# Changing a nanobody against a Clostridium DUF3783 protein

The target was a DUF3783 domain-containing protein from Clostridium.

Target sequence: MIGLNRKVLLVYGFNEEEKSILKKLVIENKIPSFKCIDKSMATNSLECILCDVDNSKYYGELPEEKVVLFNSCKDKEVTKAISTIKENISMDVIFAMVTETSVKWSFKELLEHLIEEREWFKNNSK

Starting nanobody, numbered sequentially along the chain: QVQLVESGGGSVQAGGSLRLSCAASGSTDGVFIFGWFRQAPGKEREGVAALNTVYDATYYADSVKGRFTVSLDNAKNTVYLQMNSLKPEDTALYYCAAGRRLFSPRAKAEDFHYWGQGTQVTVSA

Predicted starting complex, target first:
Amino acid sequence: MIGLNRKVLLVYGFNEEEKSILKKLVIENKIPSFKCIDKSMATNSLECILCDVDNSKYYGELPEEKVVLFNSCKDKEVTKAISTIKENISMDVIFAMVTETSVKWSFKELLEHLIEEREWFKNNSK
Amino acid sequence: QVQLVESGGGSVQAGGSLRLSCAASGSTDGVFIFGWFRQAPGKEREGVAALNTVYDATYYADSVKGRFTVSLDNAKNTVYLQMNSLKPEDTALYYCAAGRRLFSPRAKAEDFHYWGQGTQVTVSA
């Protein structure tokens, strides 16, 4: 079984206290388990990260954002995880799904895309 | 599966107001965005407004910005489009839509998976 069908949250930008809370939420609130993405993984594709394959290390800068990516999660699990994380950790989190398109992108490419969409949205909202 | 039913359409003179409602029934698990679209006769359907429930953020097309407001009543699972200062060019069939895309702040039809049957708005000069 390749890791592409893995039910998992890919998480970035949470500090150690927040990760400890996340572990409790996985057990107590039965949200899906998670794998941490750190800055050194930024140039690896999500596909590689999901399969625990490290192709390269990144040494540059990466935006300081909290990100949660859902892979192969059911709609009910996604809805519950979002509310649970917002209630117990932070309201300032970028939530997105891993898709057939984005799974082939590097995490850096995806993060930059998500930030661009958020900024476009802010500029076009009241 | 969510079902969407629009209401509140009708005829009004230019400068008037209407409030459209979109009742969502069934399971809303995995529904993260709501949108309003419109289609005038002989024209392509266009996005008018969208609401992202995860970020509590709204989007409006330039043609309606400042005049239309989208909102959600969680208790009633009902999405509203308040339309003020209506113009004849706002005449169209208005559709409510809901989407499973978690992060899609724009009102692009491809991001919406559930659609209502539409409610007619007619604005006379």

All the structures and shifts in binding that follow came from computation, not experiment.

## Gly30 to Ser and Tyr55 to Leu

Our first mutant, Gly30 to Ser in CDR1 with Tyr55 to Leu in CDR2, scored below the starting design, our initial baseline. Gly30 had made a backbone hydrogen bond to the target's Thr79, and Tyr55 had bonded to the backbone of its Phe95. Leucine has no polar group to offer there, but the mutant could not be placed reliably, and we could not blame either change alone.

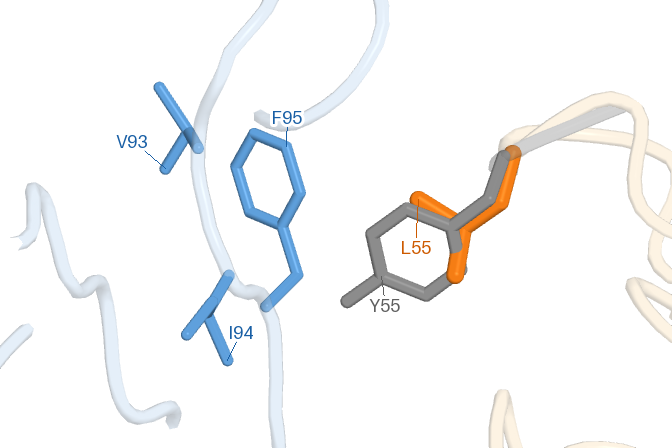
Tyr55 to Leu near the target's Val93, Ile94 and Phe95, overlaid on the earlier pose, with the old side chain gray, the new one orange and target residues blue. Here and below, any dashes link polar atoms that lie close in one sampled model; the discussion ignores those that don't recur across predictions.

## Phe32 to Val and Arg106 to Glu

Predicted binding was reduced when Phe32 in CDR1 became Val and Arg106 in CDR3 became Glu. Phe32 had rested against the target's Val78 and Ile82, and Arg106 against its Trp120. A shorter side chain or the reversed charge might have been responsible, but the new pose was too uncertain to say.

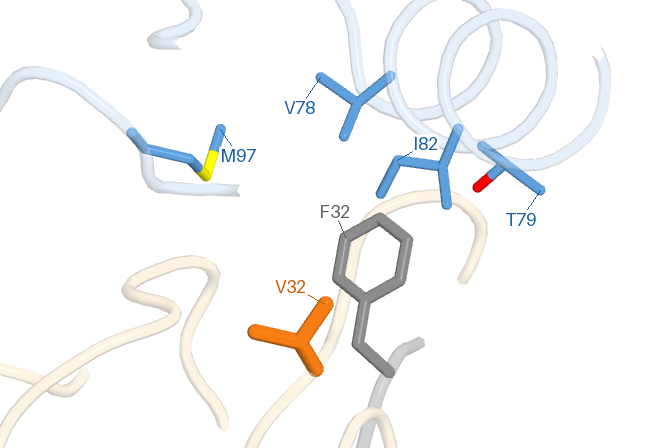
Phe32 to Val beside the target's Val78, Thr79, Ile82 and Met97.

## Ser104 to Phe

Ser104 to Phe, in CDR3, was predicted to boost binding greatly. The serine had made no lasting contact, whereas the new ring packed against Arg118 and Phe121 on a target helix, probably covering surface that serine was too small to reach.

Elsewhere, the binder's Tyr55 gained a hydrogen bond to the backbone of the target's Val93. Gly30 and Thr58 lost their backbone bonds to the target's Thr79 and Ser125, and Phe32 left its Ile82. This mutant became the baseline.

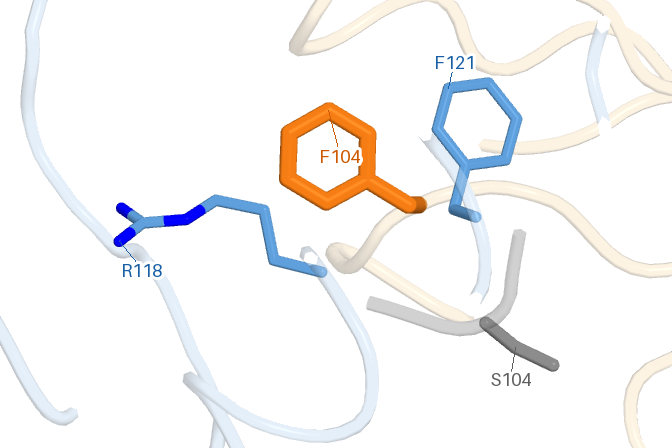
Ser104 to Phe with the target's Arg118 and Phe121, the old binder overlaid on the new pose.

## Ala57 to Pro

In CDR2, Ala57 to Pro was predicted to be very damaging. Alanine had sat against the target's Phe121, and with proline no dependable pose emerged. Perhaps this spot suited only a small, undemanding residue. We kept alanine.

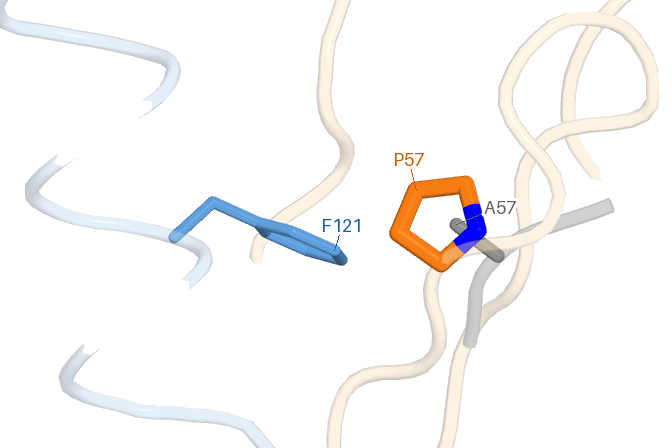
Ala57 to Pro next to the target's Phe121.

## Gly99 to Ala

Gly99 to Ala, in CDR3, scored far below the baseline. Neither residue touched the target consistently, so the effect seemed indirect, possibly through the loop's shape. The binder's Tyr55 and Lys65 lost hydrogen bonds to the backbones of the target's Val93 and Asn124, and Arg101 lost a salt bridge with its Glu117. New packing by Phe32 on the target's Ile82 and Tyr59 on its Phe121 apparently did not compensate.

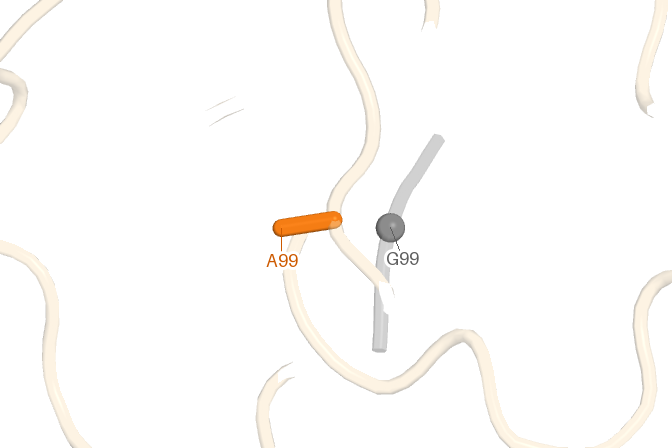
Gly99 to Ala, with no target residue close enough to be drawn.

## Asp29 to Glu and His113 to Asp

With Asp29 to Glu in CDR1 and His113 to Asp in CDR3, predicted binding was improved. Glu29 kept the aspartate's packing against the target's Lys76, a suitable neighbor for an acid, and added a backbone hydrogen bond to its Thr79. Position 113 made no steady contact before or after. The new bond was a plausible explanation, but neither change was tested alone. Both went into the new baseline.

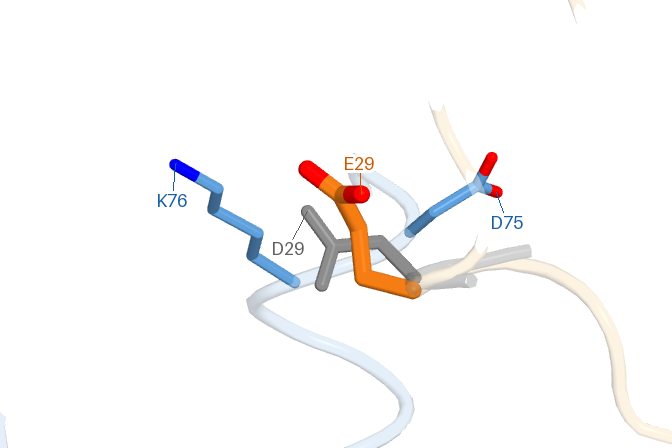
Asp29 to Glu beside the target's Asp75 and Lys76.

## Phe32 to Trp

Phe32 to Trp was predicted to be tolerated, scoring about level with the baseline. Phenylalanine had packed on the target's Val78 and Thr79. Tryptophan kept Val78, reached Asp75 and Met97, and hydrogen-bonded to Thr79, while the binder's Arg100 lost its packing on Met97. The gains and losses may have cancelled, and Phe32 stayed.

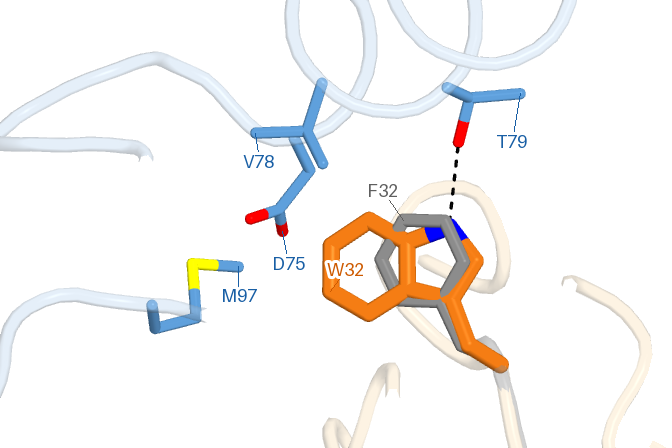
Phe32 to Trp among the target's Asp75, Val78, Thr79 and Met97.

## Val54 to Gln

Changing Val54 to Gln in CDR2 was predicted to diminish binding sharply. The backbone hydrogen bond to the target's Lys86 survived, but packing on its Ile82 did not, suggesting that this patch preferred a compact nonpolar partner to an amide. The binder's Tyr55 also lost its bond to Val93, Phe32 shifted from the target's Thr79 to Met97, and Arg100 came off Met97.

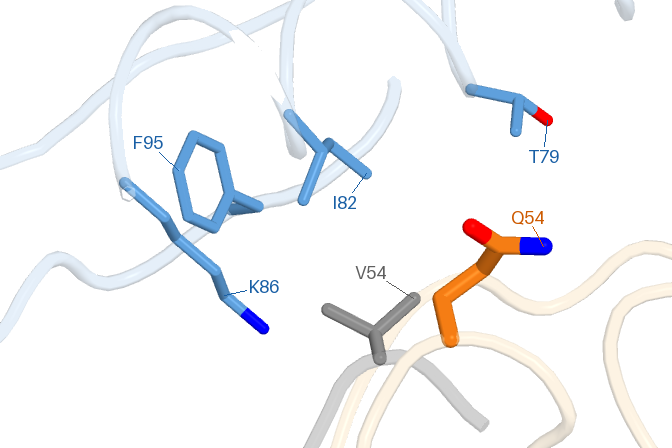
Val54 to Gln with the target's Thr79, Ile82, Lys86 and Phe95.

## Tyr55 to Phe

Tyr55 to Phe was predicted to be highly harmful. Tyrosine had hydrogen-bonded to the target's backbone at Val93 and Phe95, along a strand. Removing just its hydroxyl left no trustworthy pose, so that group was probably an anchor. The earlier leucine mutant had lacked it too.

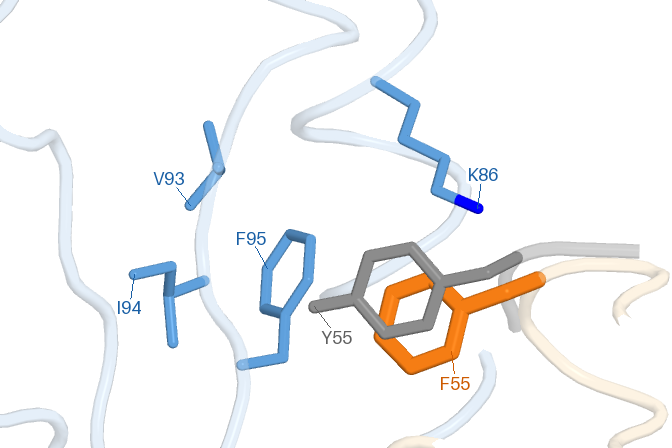
Tyr55 to Phe near the target's Lys86, Val93, Ile94 and Phe95.

## Arg101 to Gln and Phe104 to Val

The CDR3 pair Arg101 to Gln and Phe104 to Val scored far below the baseline. Arg101 had formed a salt bridge with the target's Glu117, and Phe104 had covered its Arg118 and Phe121. The mutant gave up both a charge and a ring facing that helix, and its placement became uncertain. We could not tell which loss mattered more.

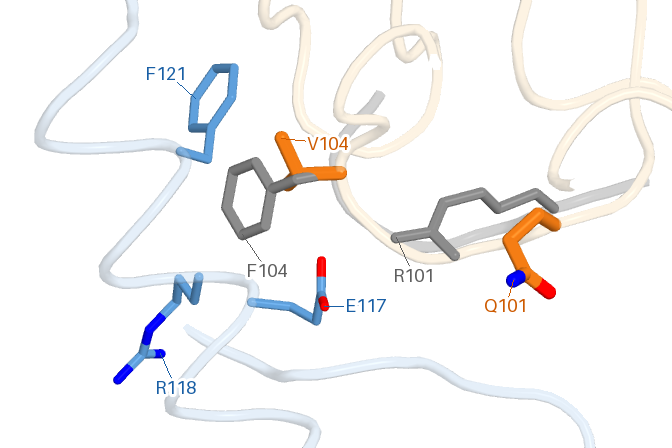
Arg101 to Gln and Phe104 to Val with the target's Glu117, Arg118 and Phe121.

## Glu29 to Trp

Predicted binding was greatly reduced by Glu29 to Trp. Glutamate had lain against the target's Lys76, with its backbone bonded to Thr79, whereas the mutant gave no convincing complex. A bulky, neutral ring may have been a poor substitute for either acid seen beside that lysine.

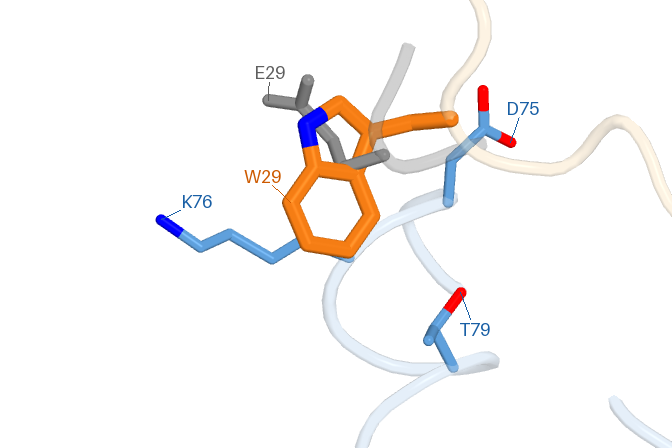
Glu29 to Trp beside the target's Asp75, Lys76 and Thr79.

## Gly30 to Lys

Next door, Gly30 to Lys was predicted to be severely damaging. Glycine had only grazed the target's Asp75, and lysine packed against it, so the contacts did not explain the drop. The loop may have needed glycine's flexibility, which would also fit the earlier mutant containing Ser30.

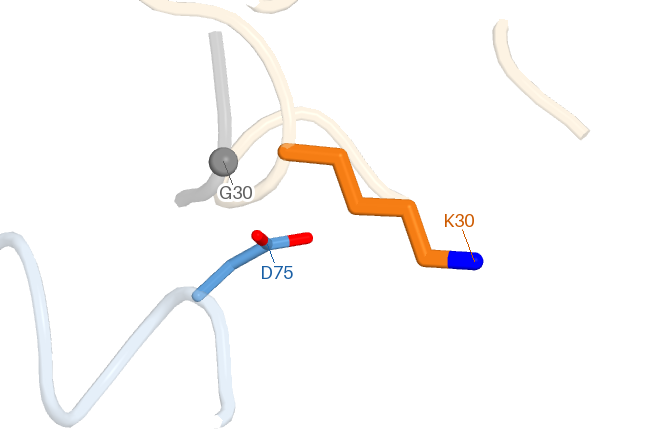
Gly30 to Lys next to the target's Asp75.

## Tyr59 to Asn and Arg106 to Ser

Together, Tyr59 to Asn in CDR2 and Arg106 to Ser were predicted to diminish binding greatly. Tyr59 had packed on the target's Trp120, but asparagine touched Phe121 instead. Arg106 had formed a salt bridge with the target's Glu117, while serine made no stable contact. The binder's Phe32, Tyr55 and Arg100 also lost their respective contacts with Thr79, Val93 and Met97. Losing the ring, the charge or both could have unsettled the interface.

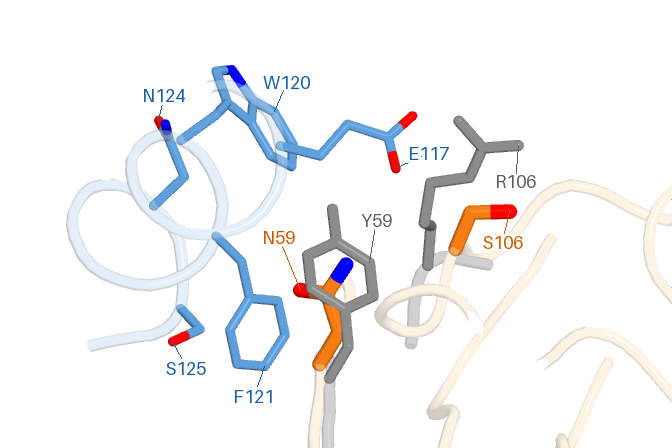
Tyr59 to Asn and Arg106 to Ser with the target's Glu117, Trp120, Phe121, Asn124 and Ser125.

## Arg100 to Lys

Arg100 to Lys, in CDR3, scored below the baseline. Lysine preserved the salt bridge with the target's Asp75 but lost the packing on its Met97. Charge alone seemed insufficient, perhaps because arginine's longer reach and flat end served both neighbors.

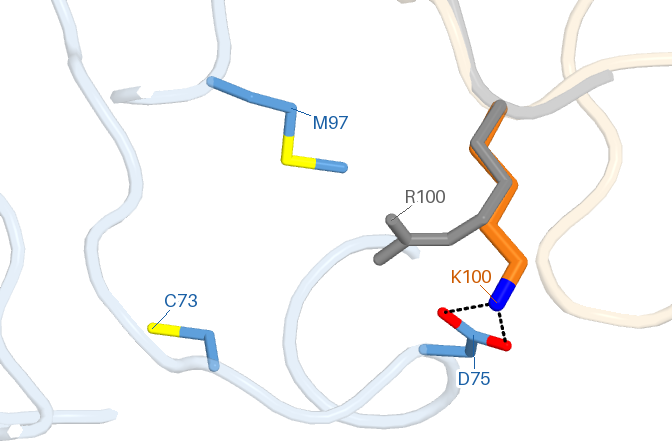
Arg100 to Lys with the target's Cys73, Asp75 and Met97.

## Ala57 to Glu

Ala57 to Glu was predicted to be very harmful. Glutamate still touched the target's Phe121, yet the binder's Phe32, Tyr55 and Arg100 again lost their contacts with Thr79, Val93 and Met97. As with proline, something larger than alanine may have fitted poorly against that ring.

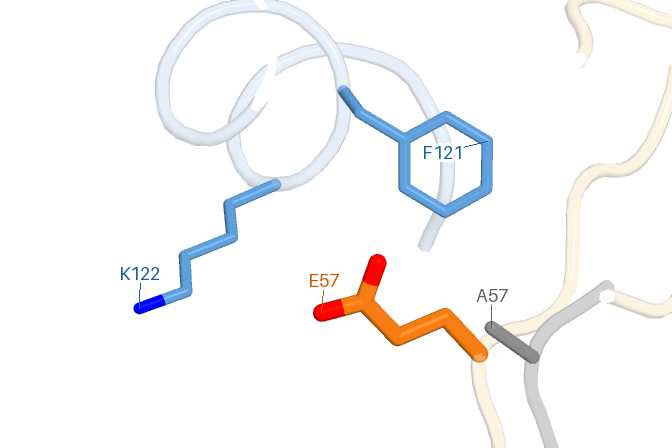
Ala57 to Glu near the target's Phe121 and Lys122.

## The resulting design

The best design carried Asp29 to Glu, Ser104 to Phe and His113 to Asp. It scored far above the start, with a confidently predicted interface.

Final sequence: QVQLVESGGGSVQAGGSLRLSCAASGSTEGVFIFGWFRQAPGKEREGVAALNTVYDATYYADSVKGRFTVSLDNAKNTVYLQMNSLKPEDTALYYCAAGRRLFFPRAKAEDFDYWGQGTQVTVSA

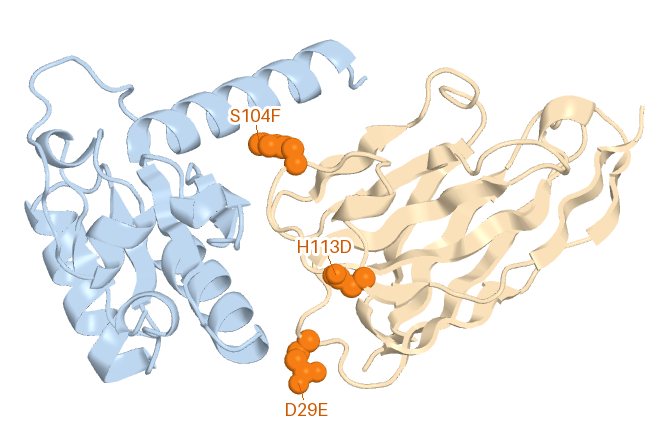
The final complex, with the target pale blue, the binder pale orange and the changed side chains as orange spheres.

## What the predictions favored

The predictions favored a hydrophobic CDR3 center flanked by arginines. The binder's Leu102 lay among the target's Phe70, Val78, Ile82, Phe95, Ala96 and Met97, while Phe103 met Ile94, Leu114, Glu117 and Arg118, and Pro105 met Phe121. Those binder positions were never varied. The clearest gain came from an aromatic ring at 104. Arg100 paired with the target's Asp75, and Arg101 and Arg106 with its Glu117, though the latter arginines were changed only in double mutants.

Outside CDR3, the models preferred a tyrosine hydroxyl at 55 for the target's backbone, nonpolar valine at 54 and small alanine at 57. They accepted either phenylalanine or tryptophan at 32 and retained Glu29 and Tyr59. They argued against replacing Gly30 or Gly99, putting a bulky ring at 29, or giving up hydrophobic packing for polar side chains.